# Shaping a minibinder for an SIS domain protein

The target is an SIS domain-containing protein from Candidatus Coproplasma, or possibly one domain of it.

Target sequence: MENKSKAESYIGFCLRARKITLGTGAVDCLKRGVCLIIVCSTGSQNCFSLAQKFARRHSCPLMVCHCGLGRAVNKPGCKIAAVTDFQLAKAIVGAADENFELYAGGIN

Starting minibinder, 79 residues: SEEEALELGREAARAIREGKLSDELAIELIEAFASEPESESLSELLDELIDAAAEAKGASRSEGIKFILRLMDKWFDSQ

This is the structural model for those sequences.
Amino acid sequence: MENKSKAESYIGFCLRARKITLGTGAVDCLKRGVCLIIVCSTGSQNCFSLAQKFARRHSCPLMVCHCGLGRAVNKPGCKIAAVTDFQLAKAIVGAADENFELYAGGIN
Amino acid sequence: SEEEALELGREAARAIREGKLSDELAIELIEAFASEPESESLSELLDELIDAAAEAKGASRSEGIKFILRLMDKWFDSQ
Repeated sequence: MENKSKAESYIGFCLRARKITLGTGAVDCLKRGVCLIIVCSTGSQNCFSLAQKFARRHSCPLMVCHCGLGRAVNKPGCKIAAVTDFQLAKAIVGAADENFELYAGGIN
Repeated sequence: SEEEALELGREAARAIREGKLSDELAIELIEAFASEPESESLSELLDELIDAAAEAKGASRSEGIKFILRLMDKWFDSQ
């Protein structure tokens, strides 16, 4: 019944374009090209700390997904994702809403 | 179906290279991709569409991605 938001649709585009990496292990292995980190609100404090570390490492924004990140990326249990395209990351950030919140603790 | 989405994608790629992609075909393409499960063939075709858009504009692949995002905006407006 509930319609997909713009942010969810852009995340779907990331999946189709292979511009999103899912899971803490895979994201930890990324060396460059990370343009946005998304963390699920249901993640542990450890998970959130890792997401902040990744965002600082890549000097990119951090976003919190409140509507179940695993559902949004069609991978149950996924708590962290990295968007690896600048245009797509910018589009997702610009589509921020109550379910995809830009984390205010980030720099500028 | 996947085959129908692939046919639309190939038509759209040709139209993009010729500078003739209509709004109607763009909306139909995005709708078809949104309706289909992920597949390697559809992902490869999306890469081709991005490259076609970049080549048609004499621009970077990033500009190709912007073009596809603009098609998605047209689809959003059509809902």

The site spans two helical stretches of the target, one carrying K6, S9, Y10, F13, L15, R16 and A17, the other Q87, L88 and A91, with R18 and D85 in adjoining loops. The binder meets it mainly through helix 4, helix 3 and the loop before helix 3.

All structures and outcomes here are computed predictions, untested by experiment. Each variant mutates the best binder so far, called the reference.

## Helix 4 and the loop region

What is the net effect on binding of E40→H with D73→S?

Result: A large predicted loss. The binder's D73 hydrogen-bonds to target Y10, while its E40 only grazes target R18, and the variant has no reliable placement. Losing the hydrogen bond is a plausible cause, but the mutations are not separated.

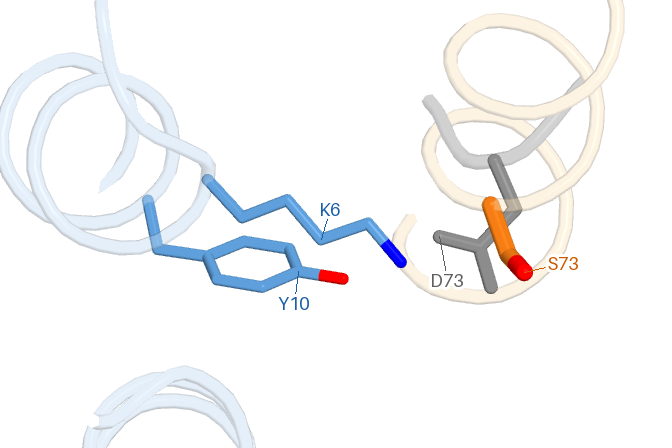
D73→S near target K6 and Y10, with the old side chain gray, the new one orange and target residues blue. Each close-up shows one of several predicted models, with close polar atoms joined by dashes; the discussion ignores those that don't recur across predictions.

How do E38→I and F76→H affect the binder?

Result: The variant probably outperforms the reference, and both mutations carry forward. Glutamate 38 hardly reaches target L15 and R16, whereas isoleucine rests against both. Histidine 76 keeps phenylalanine's contact with target K6 and S9, gives up Y10 and adds a hydrogen bond to S9. Either change could supply the gain.

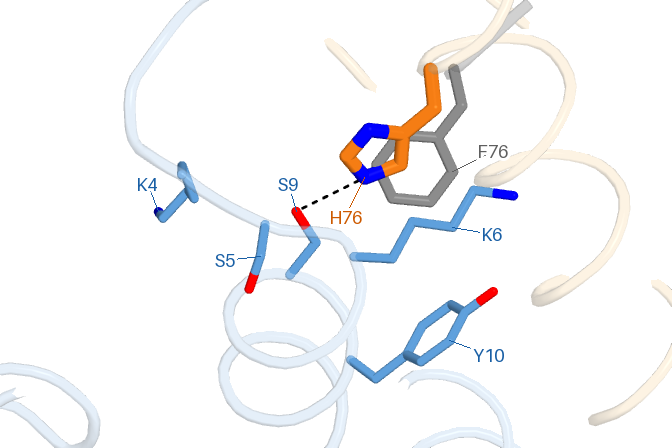
F76→H beside target K6, S9 and Y10.

Were the binder to carry S62→Q, M72→T and D73→F, how would it fare?

Result: Likely far worse, with no convincing complex. In the reference, binder S62 and D73 hydrogen-bond to target Q87 and Y10 respectively, and M72 lies across target S9, Y10 and F13. The variant may disturb all these supports at once.

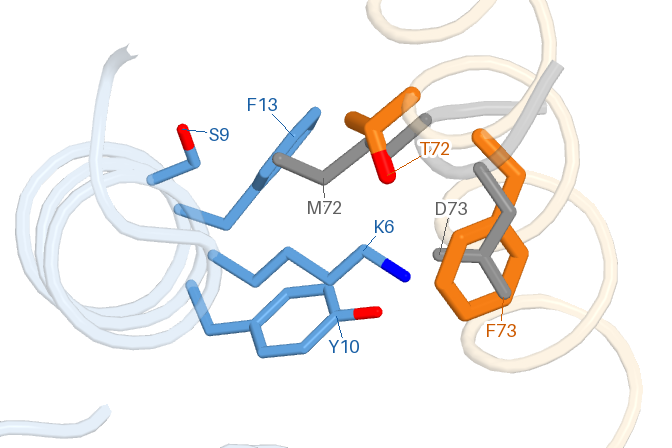
M72→T and D73→F facing target S9, Y10 and F13.

Does L69→I leave the target bound more firmly?

Result: Yes, more firmly in the prediction, and I69 joins the reference. Both side chains touch target Y10, F13, Q87, L88 and A91, but the binder's nearby I65 gains contact with target D85 and L88. Isoleucine branches closer to the backbone, which may seat the helix more snugly.

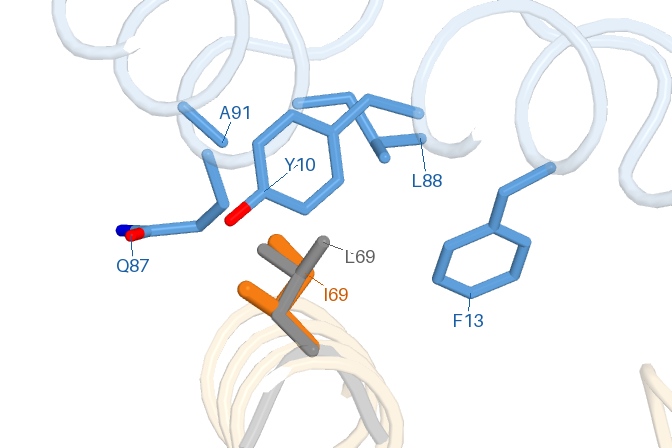
L69→I among target Y10, F13, Q87, L88 and A91.

What does I38→Q do to binding overall?

Result: A net loss is predicted. Glutamine stays against target R16 but trades packing with L15 for a hydrogen bond to its backbone. Even with a new salt bridge from binder E40 to target R18, this apparently fails to repay the lost nonpolar contact.

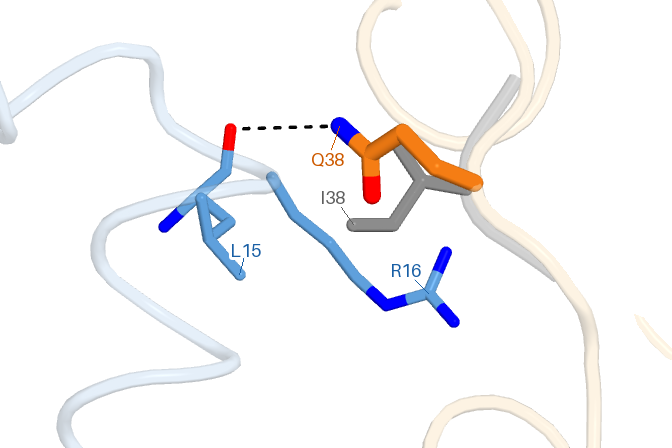
I38→Q beside target L15 and R16.

## The patch around target F13

How does a binder with I69→E and H76→L compare?

Result: It probably underperforms the reference by a wide margin, and its placement is uncertain. Binder H76 now touches only target K6, while I69 sits among target Y10, F13 and L88. Burying a charged glutamate there is the likelier problem, though it is not isolated.

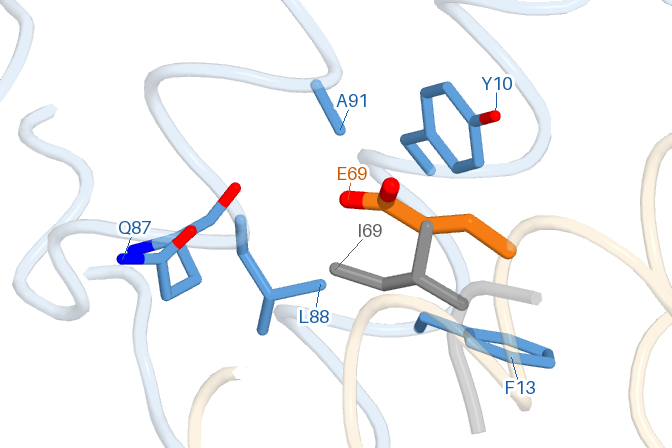
I69→E among target Y10, F13 and L88.

How would the binder fare with L46→M, I65→V and I68→S?

Result: Likely much worse. All three original side chains press against target F13, and the variant finds no dependable fit. Shortening two and reshaping the third may loosen the hydrophobic enclosure around that ring.

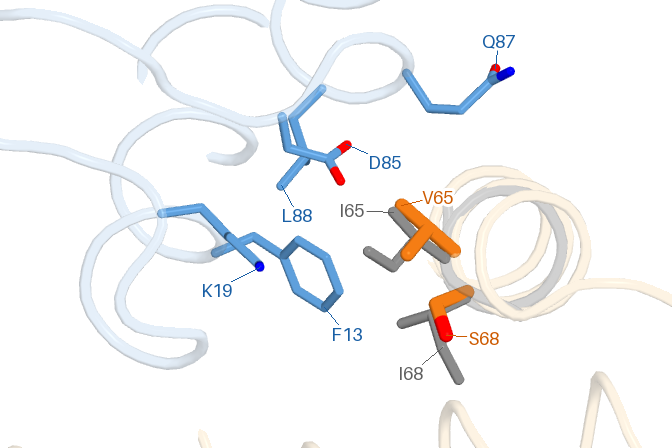
I65→V and I68→S near target F13, D85 and L88.

Is the target held more firmly after I69→T?

Result: No, far less firmly by prediction, with no clear binding mode. Threonine shares isoleucine's branching but is smaller and carries a hydroxyl. This lone mutation suggests that the hollow between target Y10, F13, L88 and A91 needs nonpolar bulk.

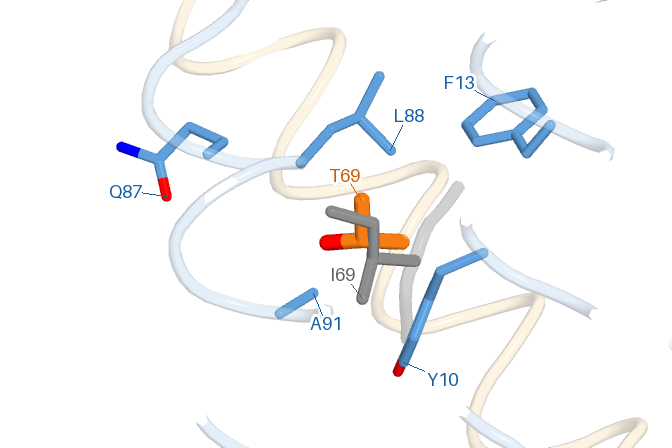
I69→T facing target Y10, F13, L88 and A91.

What is the net effect of L46→V, I50→V and I65→L?

Result: A large computed loss. Each original residue touches target F13, and the variant cannot be placed reliably. All three replacements remain hydrophobic, so length and shape seem to matter too.

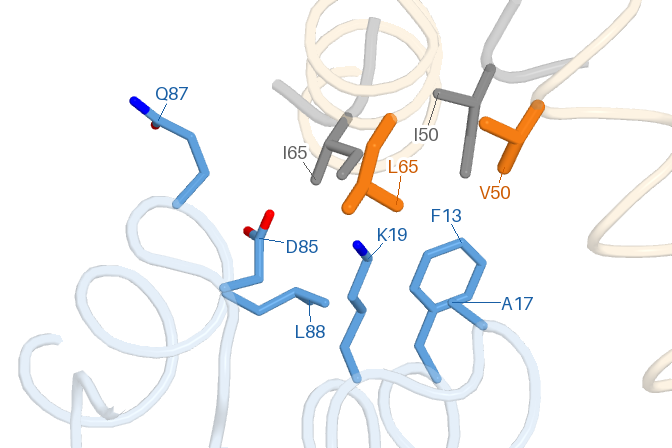
I65→L and I50→V around target F13, A17 and L88.

## Beside target R16

How does I38→M measure up?

Result: It probably underperforms the reference. Methionine lies against target L15 and R16 just as isoleucine does, so the contacts do not explain the drop. Its greater flexibility may carry a cost.

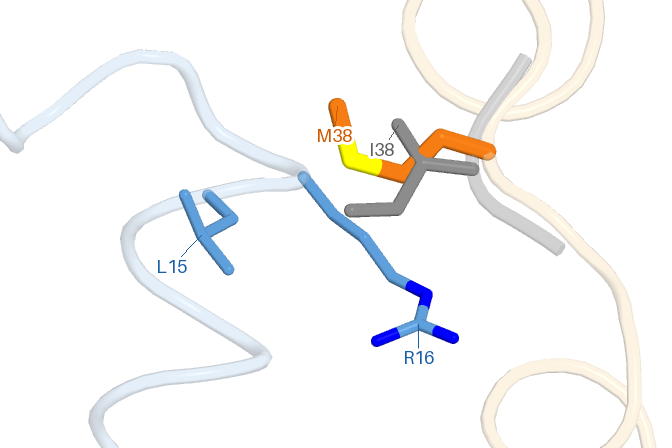
I38→M next to target L15 and R16.

Were the binder to carry L46→F, how would it do?

Result: Likely far worse than the reference. Phenylalanine keeps leucine's target partners, F13, R16 and A17, leaving no lost contact to blame. The larger, rigid ring may fit that space poorly.

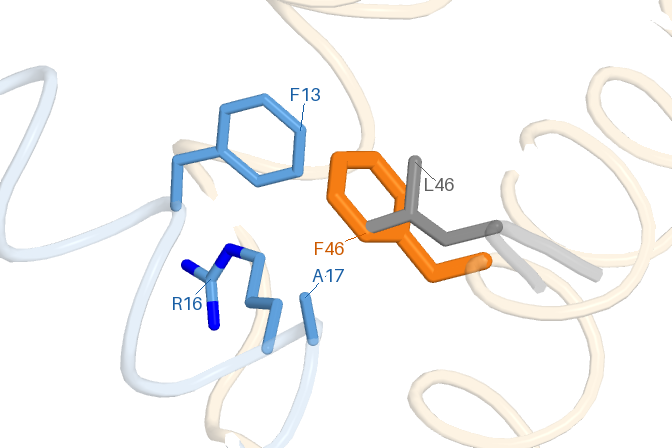
L46→F against target F13, R16 and A17.

## Along helices 3 and 4

Do S39→L, I65→L and H76→F tighten the hold on the target?

Result: No, the predicted hold is far weaker, with no settled arrangement. Binder S39 has no consistent target partner, whereas I65 meets target F13, D85 and L88, and H76 meets target K6. The helix 4 mutations are thus the more obvious suspects.

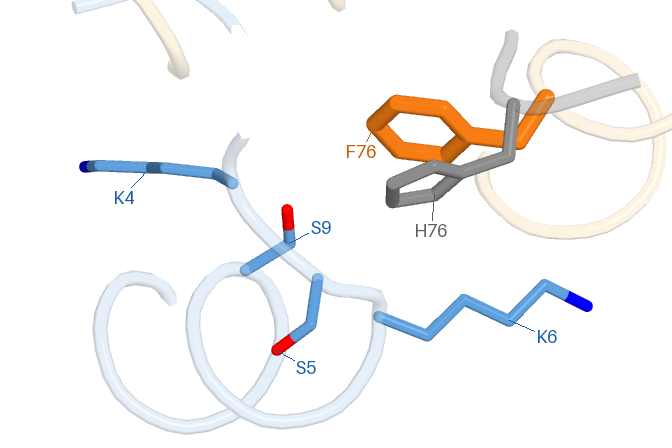
H76→F near target S5, K6 and S9, with the variant laid onto the earlier design's pose.

What happens to binding with L46→A, I69→D and H76→G?

Result: A large loss is expected, and no credible complex emerges. Alanine removes bulk beside target F13, aspartate brings charge near target Y10 and L88, and glycine drops the side chain touching target K6. Any of these could contribute.

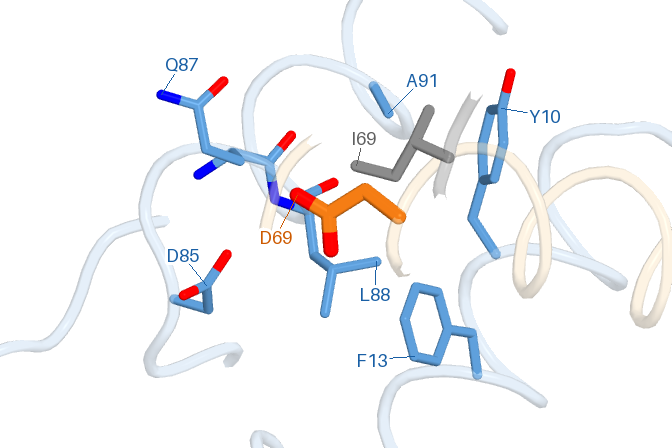
I69→D among target Y10, F13 and L88, with the variant laid onto the earlier design's pose.

How do E7→R, S43→H and D47→N affect the design?

Result: It probably outperforms the reference, and all three carry forward. Histidine 43 keeps serine's hydrogen bond to the backbone of target R16 and adds packing against A17 and R18. Binder E40 also gains a salt bridge to target R18. Binder positions 7 and 47 make no lasting target contact before or after, which points to H43, although their shift in charge may also matter.

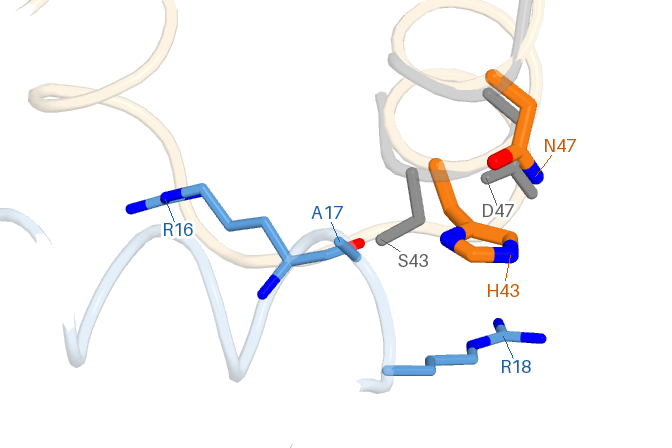
S43→H and D47→N with target R16, A17 and R18.

How would a binder carrying I38→M, H43→S and H76→F fare?

Result: Likely far worse. Methionine 38 retains target L15 and R16, and phenylalanine 76 touches target S5 as well as K6. Serine 43, however, loses the backbone hydrogen bond and only brushes target R16 and R18. That may compound the cost seen for I38→M alone.

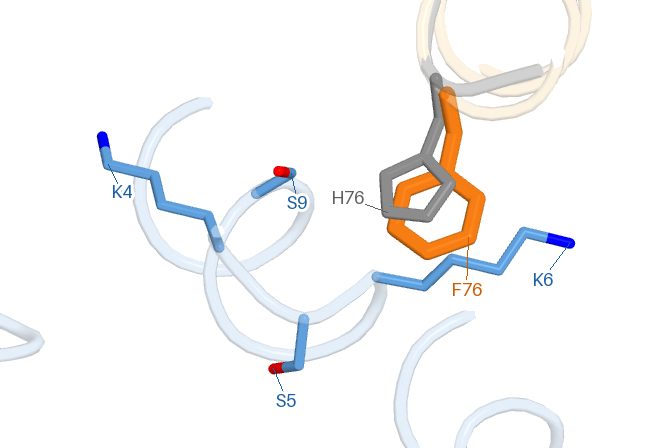
H76→F beside target S5 and K6.

Is the target gripped more firmly with I38→T, E40→M and M72→A?

Result: No, much less firmly as modelled, with no trustworthy fit. Methionine 40 cannot form the salt bridge to target R18. The smaller residues at 38 and 72 presumably also surrender packing around target L15 and Y10 respectively.

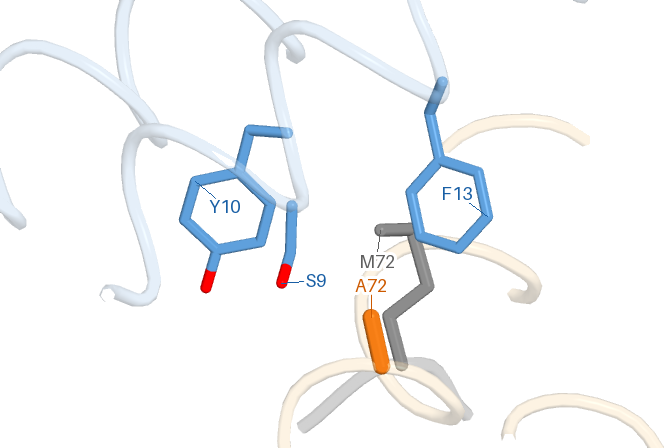
M72→A facing target S9, Y10 and F13.

What is the overall effect of H43→K, I69→L and H76→F?

Result: A large predicted loss, leaving the binder's position unresolved. Two mutations undo earlier changes, including the individually favorable I69 beside target F13. Lysine 43 may add repulsion where histidine sits between target R16 and R18.

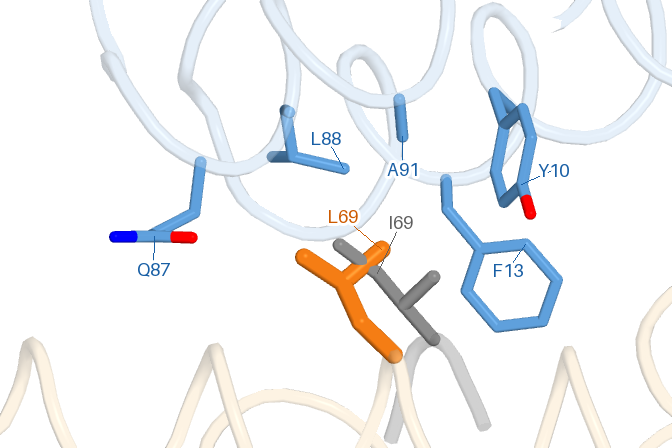
I69→L among target Y10, F13 and L88.

## The flanks at target R16 and Q87

How does I50→K with K66→A compare?

Result: It probably underperforms the reference. Lysine 50 keeps contact with target F13 and reaches R16, while shortening residue 66 nearly removes its contact with target Q87. The binder shifts: its N47 meets target R16, its D51 forms a salt bridge there, and its A54 touches target A17. Meanwhile, binder F33 and E36 lose their backbone hydrogen bonds to target R16, and I38 leaves target L15. The new contacts seem worth less than the old.

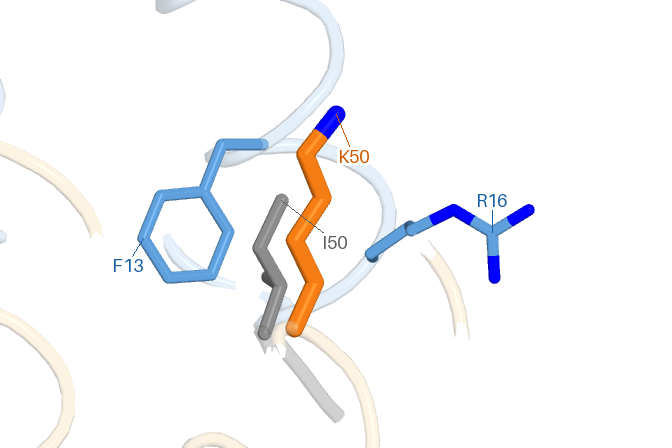
I50→K near target F13 and R16, with the old binder laid onto the new pose.

Were the binder to carry F33→Q and S62→Q, how would it fare?

Result: Likely far worse, without a well-defined complex. Binder F33 bonds to target R16 through its backbone, which glutamine also has, so the ring may instead support the binder's own fold. At 62, glutamine may be too long to copy serine's hydrogen bond to target Q87.

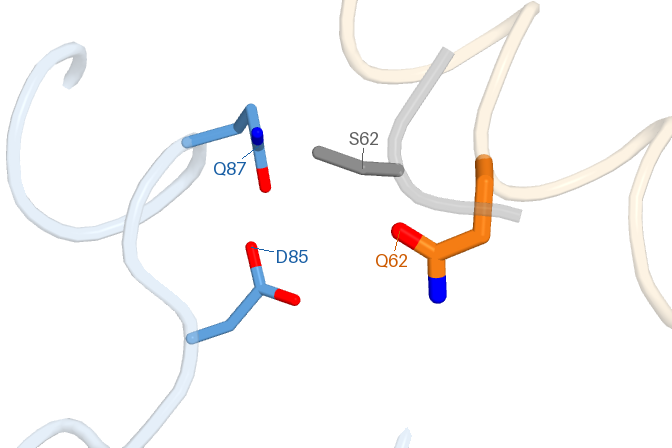
S62→Q beside target D85 and Q87.

## The whole interface

The best design carries E7→R, E38→I, S43→H, D47→N, L69→I and F76→H. It is predicted to be far better than the start, with a confidently modelled interface.

Final sequence: SEEEALRLGREAARAIREGKLSDELAIELIEAFASEPISESLHELLNELIDAAAEAKGASRSEGIKFIIRLMDKWHDSQ

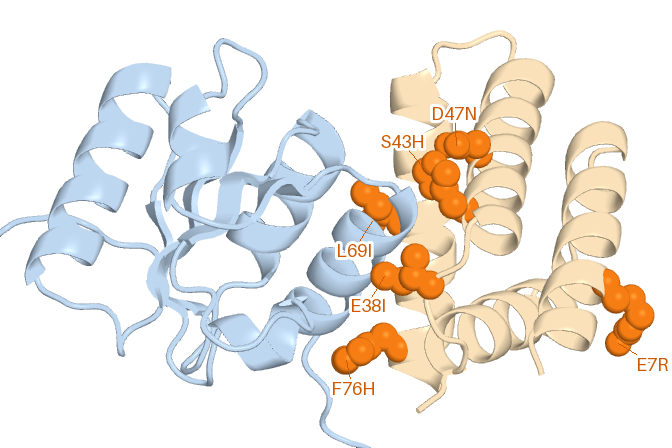
The final complex, with the target pale blue, the binder pale orange and side chains that differ from the start as orange spheres.

The predictions favor a closely fitted hydrophobic surface around target F13, built from binder L46, I50, I65, I68, I69 and M72. Single mutations give the clearest evidence: isoleucine beats leucine and far surpasses threonine at 69, while leucine far surpasses phenylalanine at 46. At binder position 38, isoleucine suits target L15 and R16 better than glutamine or methionine does.

Around that core, the favored design offers backbone hydrogen bonds from F33 and E36 to target R16, histidine at 43 against target R16 through R18, and an acidic E40 for target R18. On helix 4, S62 and K66 meet target Q87, D73 bonds to target Y10, and H76 rests on target K6. These preferences are less certain, because none of these positions is mutated alone.

The models argue against putting polar or charged groups in the core, shrinking or overfilling it, and trading away the backbone hydrogen bonds to target R16 for new side-chain contacts.